# Substitutions in an antibody Fv directed at an Erwinia DUF943 protein

A tryptophan on a strand was the most distinctive residue of the target site, a patch of sheet bordered by polar loops. The target was a DUF943 family protein from Erwinia tracheiphila, possibly a single domain of it, and the binder was an antibody Fv. All structures and outcomes here are predictions from a structural model and have not been verified by experiment.

Target sequence: MRDQQVCVTTDILVNNFPYTDKGKIDWWLKNKDMFKEKYGIPKPDSDGSFTVNFWDFGDGYVETDGYDRLCFSDMKPPLNCINKNSLMFVKNGKNTGMSFWVDGGIYRVKENGKTVKSNYE

Starting design: VH: EVQLVESGGGLVQPKGSLKLSCATSGFTFSRYTMHWVRQAPGKDLEWVARIRSKSKNYATYYAASVKDRITISRDDSQSMLYLEMNSLRSEDTAMYYCVREDPITLLPLLDFWGQGTTLTVSS VL: EIQMTQTTSSLSASLGDRVTISCRASQDINGILNWYQQQPDGAVKLLIYYAEDLHSGVPSRFSGSGSGTDYSLTITNLEQEDIATYFCQQASRYSYTFGGGTKLEIK

The two are predicted to dock like this:
Amino acid sequence: MRDQQVCVTTDILVNNFPYTDKGKIDWWLKNKDMFKEKYGIPKPDSDGSFTVNFWDFGDGYVETDGYDRLCFSDMKPPLNCINKNSLMFVKNGKNTGMSFWVDGGIYRVKENGKTVKSNYE
Amino acid sequence: EVQLVESGGGLVQPKGSLKLSCATSGFTFSRYTMHWVRQAPGKDLEWVARIRSKSKNYATYYAASVKDRITISRDDSQSMLYLEMNSLRSEDTAMYYCVREDPITLLPLLDFWGQGTTLTVSS
Amino acid sequence: EIQMTQTTSSLSASLGDRVTISCRASQDINGILNWYQQQPDGAVKLLIYYAEDLHSGVPSRFSGSGSGTDYSLTITNLEQEDIATYFCQQASRYSYTFGGGTKLEIK
Repeated sequence: MRDQQVCVTTDILVNNFPYTDKGKIDWWLKNKDMFKEKYGIPKPDSDGSFTVNFWDFGDGYVETDGYDRLCFSDMKPPLNCINKNSLMFVKNGKNTGMSFWVDGGIYRVKENGKTVKSNYE
Repeated sequence: EVQLVESGGGLVQPKGSLKLSCATSGFTFSRYTMHWVRQAPGKDLEWVARIRSKSKNYATYYAASVKDRITISRDDSQSMLYLEMNSLRSEDTAMYYCVREDPITLLPLLDFWGQGTTLTVSS
Repeated sequence: EIQMTQTTSSLSASLGDRVTISCRASQDINGILNWYQQQPDGAVKLLIYYAEDLHSGVPSRFSGSGSGTDYSLTITNLEQEDIATYFCQQASRYSYTFGGGTKLEIK
């Protein structure tokens, strides 16, 4: 039997999100149990992997521009897209573990539970 | 459909100069960080230069091997990327690729590549 | 700068096979490793980013794994279109170093 890696991704649209990278990460850590209890988010794959994407909702839904917008197929066109203004990605990888992708870079959770910036420009 | 089309390659004398161009379409160019990557005949891919988007003040970065001889630039109004090369050497002979970086994170995901243009520096 | 080593320069396999291509970094790159496919005509596309995540449109028979300094790309159910050269690239640090490539041929 061949294994297929299936990435389970959830997109969450928000307003009034924290401004700083640390604030964004701390906000998720504070609220993650609420998301699991109320919405069943994250939805891990069989290997425990998942991605939760936080997008700025901004001025709300817009029409597709044909290439640079995130569009939701389960909504009625034409107002079924958002601009791709990312705020944070929360990722749990099979090999890479837990990480937060924010404006300043990728922060990984270490074995002691602390988050550490993992890429440098 | 995303398209990246390089041009301006050719045969150049040592110590000469050349300006490569990349015409882009199918995406909002001004929002994307762009790269040049080269491959000498029979050699590895080598990253050459990076220019950030308008929102990152067009910051530029260069490989140490080409610093001070090469200038990356862009024209967002024409959706064009450029690489100006001076004081050319035989080791600059390569296929040069125009490359797009995914704009969402700081991780440079080189998600679309042009077909390349060949620069040959005569010896 | 970080050196990226692909010790196998070419690899032959049969259609339907499973192949694994290795990539080693000279220092820890924190999983920030991408895989690219270069077709015989020179065209390049992104396959895997962040060690294990598939880029949009990439078949699920491609997978990536590894951490620290040791990474691999696995292709299952090998198809004719997989004839290509495969490059790893670290994106953890400025200069974004590529490996030397592994040429895959179908015998």

Binder residues are marked HC (heavy chain) or LC (light chain) and numbered sequentially along each chain; unmarked residues, such as that tryptophan, Trp101, belong to the target. Each mutant was made from the running best and compared with it, beginning with the starting design.

## HC leucine 107 to aspartate, LC tyrosine 50 to proline

Flag on the HC Asp107, LC Pro50 mutant: a large predicted affinity loss. HC Leu107 in CDR-H3 had packed against Trp101 and Ile106, and LC Tyr50 in CDR-L2 against Thr96 and Trp101. The mutant had no reliable pose. Placing a charge on this hydrophobic surface and removing an aromatic ring were both plausible causes.

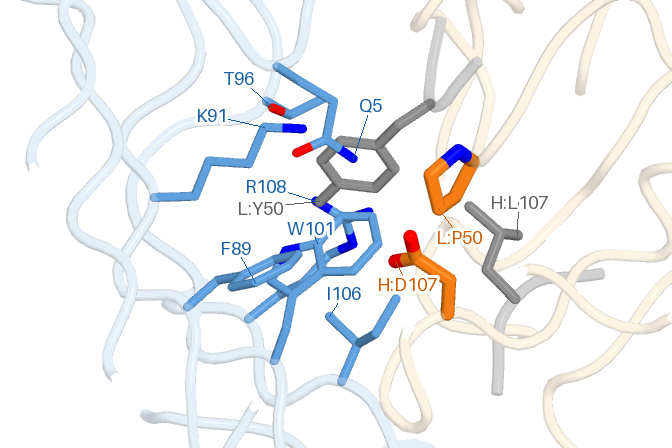
HC leucine 107 to aspartate and LC tyrosine 50 to proline near Thr96, Trp101 and Ile106, with old side chains gray, new ones orange and target residues blue. Each close-up shows one of several predicted models, with close polar atoms joined by dashes; the text follows the consensus of the predictions, so the two can differ.

## LC glutamate 52 to leucine

Summary for the LC Leu52 mutant: a major predicted setback. The CDR-L2 glutamate had lain against the loop from Gly93 to Asn95, hydrogen bonding to its backbone and the Asn95 side chain. The model could not place the mutant with confidence, probably because leucine offered these polar groups no partner.

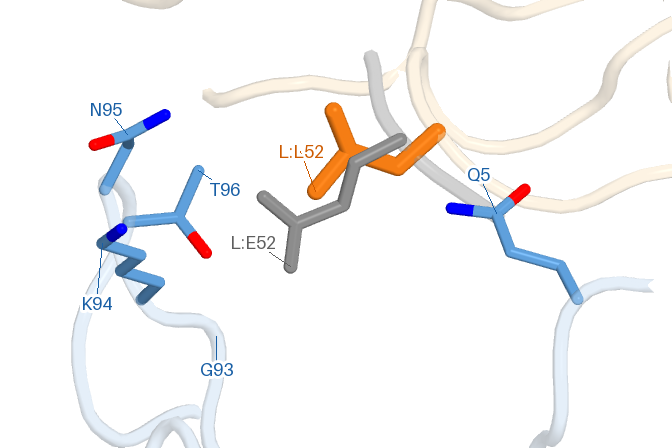
LC glutamate 52 to leucine beside Gly93, Lys94 and Asn95.

## HC leucine 106 to glycine, LC asparagine 30 to phenylalanine

When HC Gly106 and LC Phe30 were introduced, predicted binding held steady. In CDR-H3, glycine traded packing on Asp103 and Gly105 for backbone hydrogen bonds to Val102 and Asn119. In CDR-L1, phenylalanine still rested on Arg108 and Ser118, but the hydrogen bonds to them disappeared. Gains and losses may have cancelled, and neither substitution was kept.

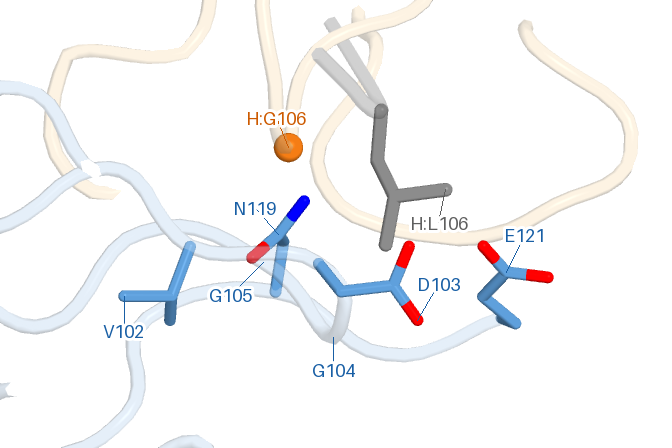
HC leucine 106 to glycine near Val102, Asp103, Gly105 and Asn119.

## HC arginine 52 to tyrosine, LC aspartate 53 to glycine

Flag on the HC Tyr52, LC Gly53 mutant: a steep drop in predicted affinity. HC Arg52 in CDR-H2 had formed a salt bridge with Glu121, and LC Asp53 in CDR-L2 with Lys91. Neither replacement could pair charges, and no dependable pose emerged. Either loss might have been responsible.

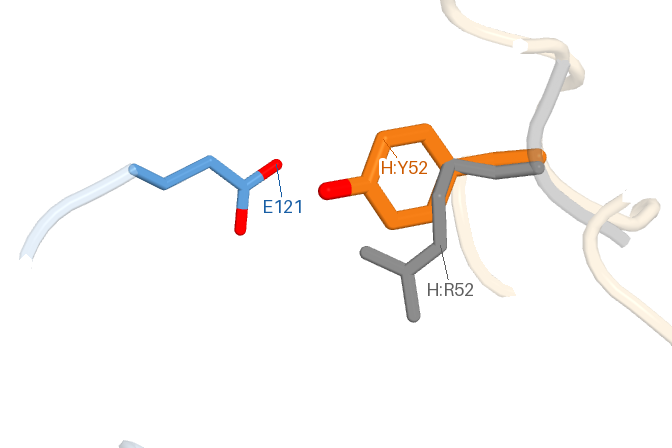
HC arginine 52 to tyrosine near Glu121, with the mutant laid onto the earlier design's pose.

## HC leucine 106 to phenylalanine, LC tyrosine 49 to lysine

Summary for the HC Phe106, LC Lys49 mutant: a severe predicted setback. HC Leu106 had lain against Asp103 and Gly105, and the framework residue LC Tyr49 against Trp101. The mutant's placement was uncertain. Phenylalanine may have crowded the target backbone, or lysine may have been a poor partner for the tryptophan ring.

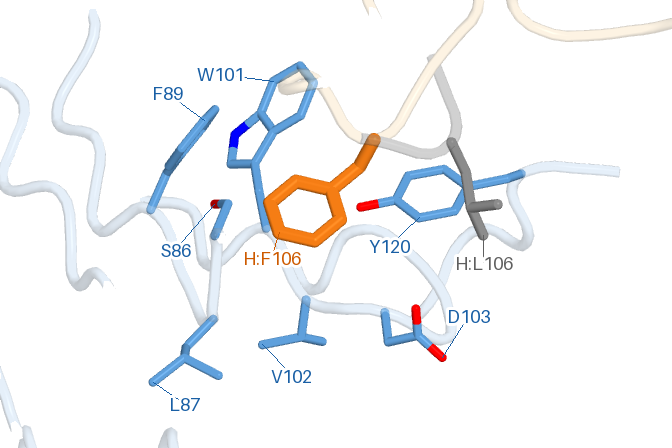
HC leucine 106 to phenylalanine near Trp101, Val102 and Asp103.

## HC leucine 106 to isoleucine

When HC Ile106 was introduced, modelled binding stayed about level. Packing moved from Asp103 and Gly105 to Gly105 and the target's Ile106, and LC Tyr94 picked up contact with Glu121. The similarly sized hydrophobic side chain appeared to serve equally well, and the running best was unchanged.

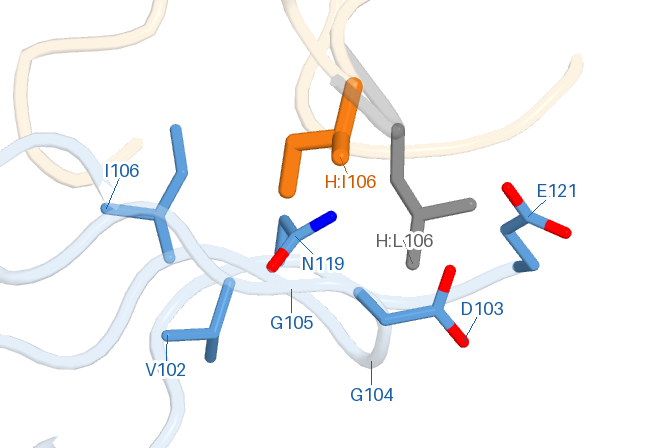
HC leucine 106 to isoleucine near the target's Asp103, Gly105 and Ile106.

## HC phenylalanine 27 to tyrosine, LC tyrosine 50 to isoleucine

Flag on the HC Tyr27, LC Ile50 mutant: a large expected affinity loss. HC Phe27 in CDR-H1 had packed on Tyr67, and LC Tyr50 on Thr96 and Trp101. No trustworthy pose was found. Losing the flat ring beside Trp101 seemed the greater chemical change, although the added hydroxyl in CDR-H1 could not be excluded as a cause.

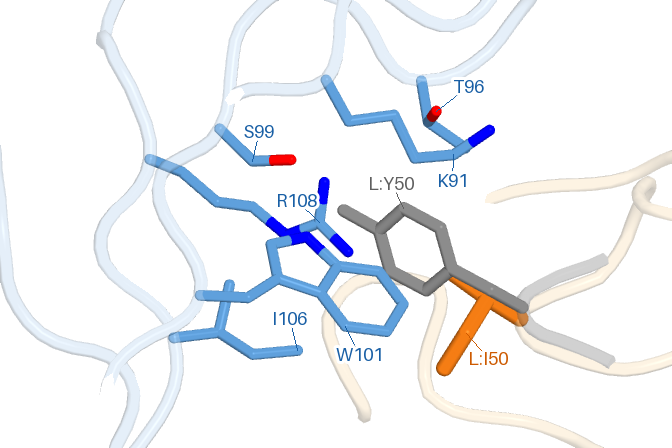
LC tyrosine 50 to isoleucine near Thr96, Trp101 and Ile106.

## HC isoleucine 104 to threonine, LC tyrosine 50 to serine

Summary for the HC Thr104, LC Ser50 mutant: a major computed setback. HC Ile104 in CDR-H3 had nestled against Trp55, Lys84 and Phe89. Both replacements were smaller and more polar, probably leaving aromatic target surface poorly covered, and the model settled on no reliable pose. Every replacement of LC Tyr50 had fared badly, though always alongside another substitution.

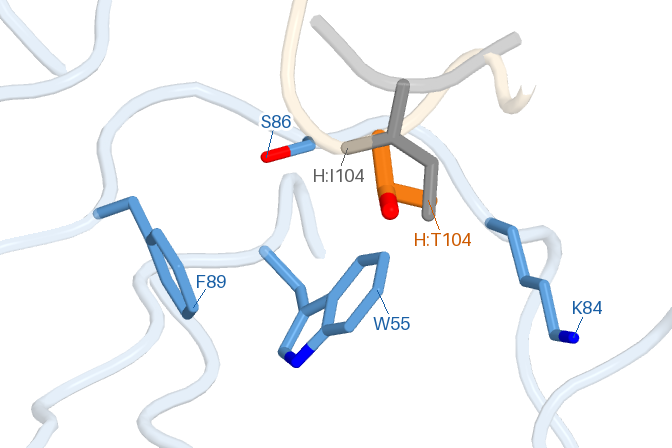
HC isoleucine 104 to threonine near Trp55, Lys84 and Phe89.

## HC leucine 106 to proline, LC glutamate 52 to asparagine

When HC Pro106 and LC Asn52 were introduced, predicted binding barely moved. Proline left Asp103, packed on Trp101 and Gly105, and made a backbone hydrogen bond to Asn119. Asparagine only grazed Asn95 and Thr96, losing the glutamate's hydrogen bonds, while HC Leu107 lost contact with Trp101. Opposing effects may have balanced, and the pair was not retained.

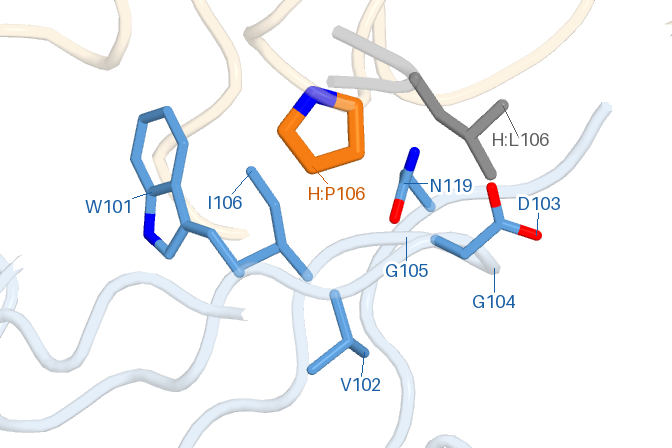
HC leucine 106 to proline near Trp101, Gly105 and Asn119.

## HC glycine 26 to serine, HC threonine 105 to arginine

Flag on the HC Ser26, HC Arg105 mutant: a sharp fall in predicted affinity. In CDR-H1, serine only brushed Tyr67, as glycine had. In CDR-H3, arginine kept the threonine's contact with Trp101 and reached Phe89. LC Asn30 lost packing on Ser118, and LC Ile32 shifted from Asn119 toward Ile106. These contacts did not explain so large a decline, though a bulky charge may have been awkward among the aromatic rings.

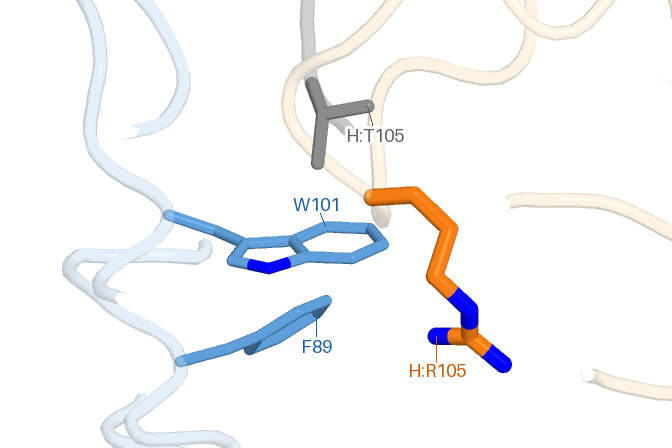
HC threonine 105 to arginine beside Phe89 and Trp101.

## HC glycine 26 to arginine, LC tyrosine 49 to phenylalanine

Summary for the HC Arg26, LC Phe49 mutant: a neutral change in predicted binding. Arginine packed on Tyr67, which glycine had scarcely reached. Phenylalanine preserved the contact with Trp101, suggesting that the ring mattered more there than the hydroxyl. The starting design remained the running best.

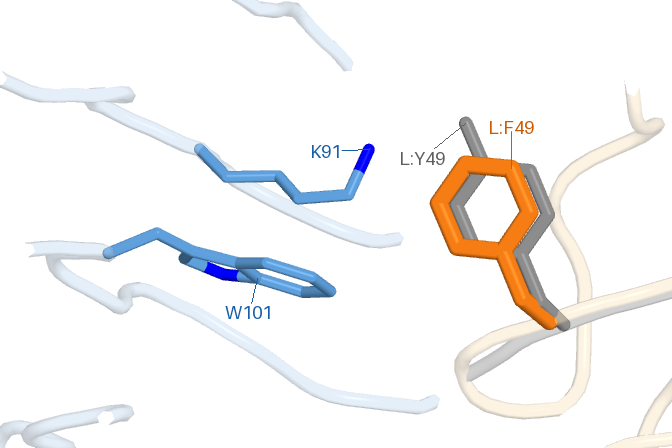
LC tyrosine 49 to phenylalanine near Lys91 and Trp101.

## HC glycine 26 to arginine, LC glycine 31 to histidine

When HC Arg26 and LC His31 were introduced, predicted binding improved. Histidine in CDR-L1 packed on Thr96, which glycine had only skimmed, whereas the arginine stayed at the fringe of Tyr67. LC Tyr50 gained contact with Ile106, LC Glu52 traded Gly93 for Thr96, and LC Asn30 bonded to Arg108 through its side chain instead of its backbone. Filling space beside Thr96 was a plausible explanation, but histidine was never tested alone. Both substitutions entered the running best.

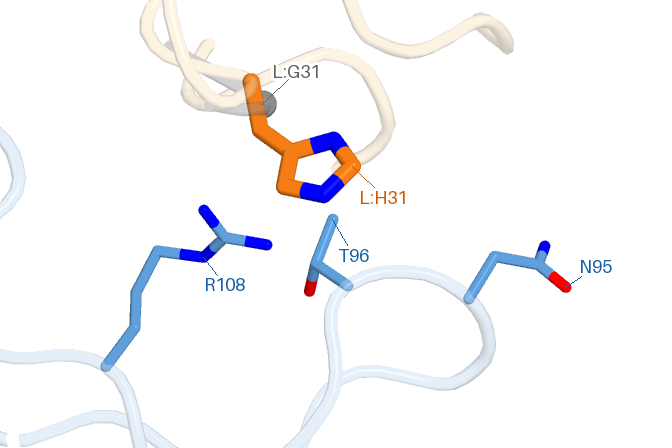
LC glycine 31 to histidine near Asn95, Thr96 and Arg108.

## HC arginine 26 to glycine, LC arginine 93 to lysine

Flag on the HC Gly26, LC Lys93 mutant: a predicted affinity loss. Contact between HC position 26 and Tyr67 remained marginal. In CDR-L3, LC Arg93 had packed on Tyr120, but lysine hardly reached it or Asn119, and LC Asn30 and LC Ile32 lost their hold on Ser118. Arginine's broad, flat tip may have suited this loop better, although the reversion could also have contributed. Both arginines stayed.

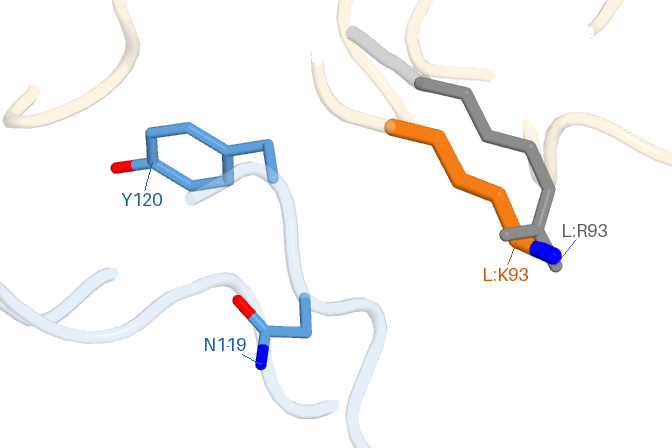
LC arginine 93 to lysine near Asn119 and Tyr120.

## HC leucine 106 to proline

Summary for the HC Pro106 mutant: a predicted improvement. In the running best, leucine made only glancing contact with Asp103. Proline packed on Trp101, Val102 and Gly105, and its backbone hydrogen bonded to Asn119. The compact ring probably brought the loop close while still supplying the packing that glycine lacked. Its earlier neutral result had come on a different background and together with LC Asn52. Here it acted alone and was carried forward.

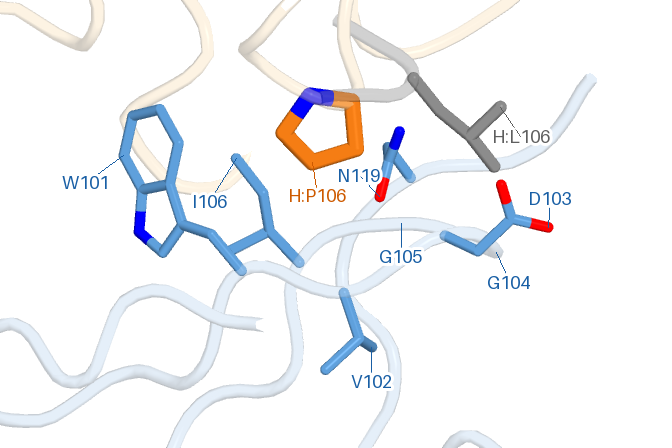
HC leucine 106 to proline near Trp101, Val102, Gly105 and Asn119.

## HC phenylalanine 27 to tryptophan, HC threonine 105 to glycine

When HC Trp27 and HC Gly105 were introduced, predicted binding declined sharply. Tryptophan packed on Tyr67, whereas phenylalanine had by then only grazed Asp68. Glycine gave up the threonine's contact with Trp101 and merely brushed Ser86 and Phe89. The pose shifted: HC Arg52 gained a salt bridge with Asp103, but HC Pro106 lost its bond to Asn119 and HC Leu107 left Ile106. Added bulk in CDR-H1 or a looser CDR-H3 could have displaced the binder.

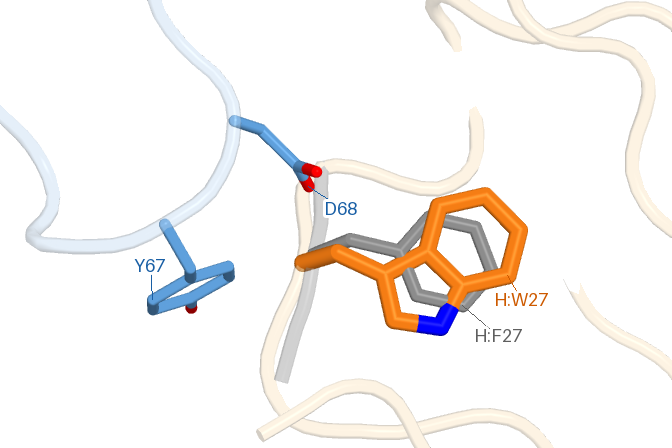
HC phenylalanine 27 to tryptophan near Tyr67 and Asp68, with the old binder laid onto the new pose.

## LC isoleucine 32 to phenylalanine, LC tyrosine 94 to leucine

Flag on the LC Phe32, LC Leu94 mutant: a predicted affinity gain. In CDR-L1, isoleucine had contacted Ser118 and Asn119, while phenylalanine spanned Ile106, Ser118 and Tyr120. In CDR-L3, leucine exchanged the tyrosine's packing on Glu121 for a backbone hydrogen bond. New backbone bonds also joined LC Ser92 to Glu121 and HC Pro106 to Tyr120. Closer fitting of the target's tail apparently outweighed the loss of salt bridges from HC Arg50 and HC Arg52 to Glu121 and from HC Lys56 to Asp103. The pair was kept, with the individual contributions unresolved.

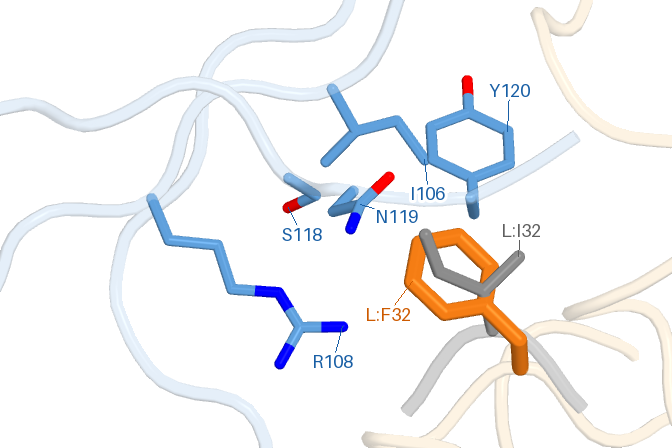
LC isoleucine 32 to phenylalanine near Ile106, Ser118 and Tyr120.

## The final design and what the predictions favored

The best design overall carried HC Arg26, HC Pro106, LC His31, LC Phe32 and LC Leu94. It was predicted to bind far better than the start, with a confidently modelled interface.

Final design: VH: EVQLVESGGGLVQPKGSLKLSCATSRFTFSRYTMHWVRQAPGKDLEWVARIRSKSKNYATYYAASVKDRITISRDDSQSMLYLEMNSLRSEDTAMYYCVREDPITPLPLLDFWGQGTTLTVSS VL: EIQMTQTTSSLSASLGDRVTISCRASQDINHFLNWYQQQPDGAVKLLIYYAEDLHSGVPSRFSGSGSGTDYSLTITNLEQEDIATYFCQQASRLSYTFGGGTKLEIK

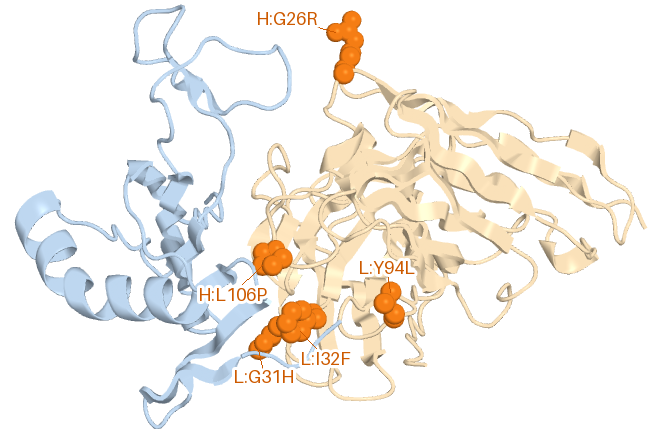
The whole final complex, with the target pale blue, the binder pale orange and side chains that differ from the start as orange spheres.

The predictions favored enclosing Trp101 with aromatic rings at LC positions 49 and 50, together with HC Thr105, a compact HC Pro106 and a hydrophobic HC Leu107. HC Ile104 covered the neighboring Trp55 and Phe89. In CDR-L1, the favored design placed histidine at position 31 against Thr96 and an aromatic ring at position 32 between Ile106 and Tyr120.

Around this core, the predictions favored polar partners: LC Glu52 for the Lys94 to Thr96 loop, LC Asp53 for Lys91, and HC Thr28 and HC Tyr32 for Asp68. LC Arg93 and the CDR-L3 backbone held Asn119 and Glu121, and the CDR-H2 salt bridges appeared dispensable in that arrangement.

The clearest substitution to avoid was leucine at LC position 52. On evidence from paired substitutions only, the predictions also disfavored removing the rings at LC positions 49 and 50, putting polar or charged residues at HC positions 104 and 107, adding bulk at HC position 106, and replacing HC Thr105 with arginine or glycine.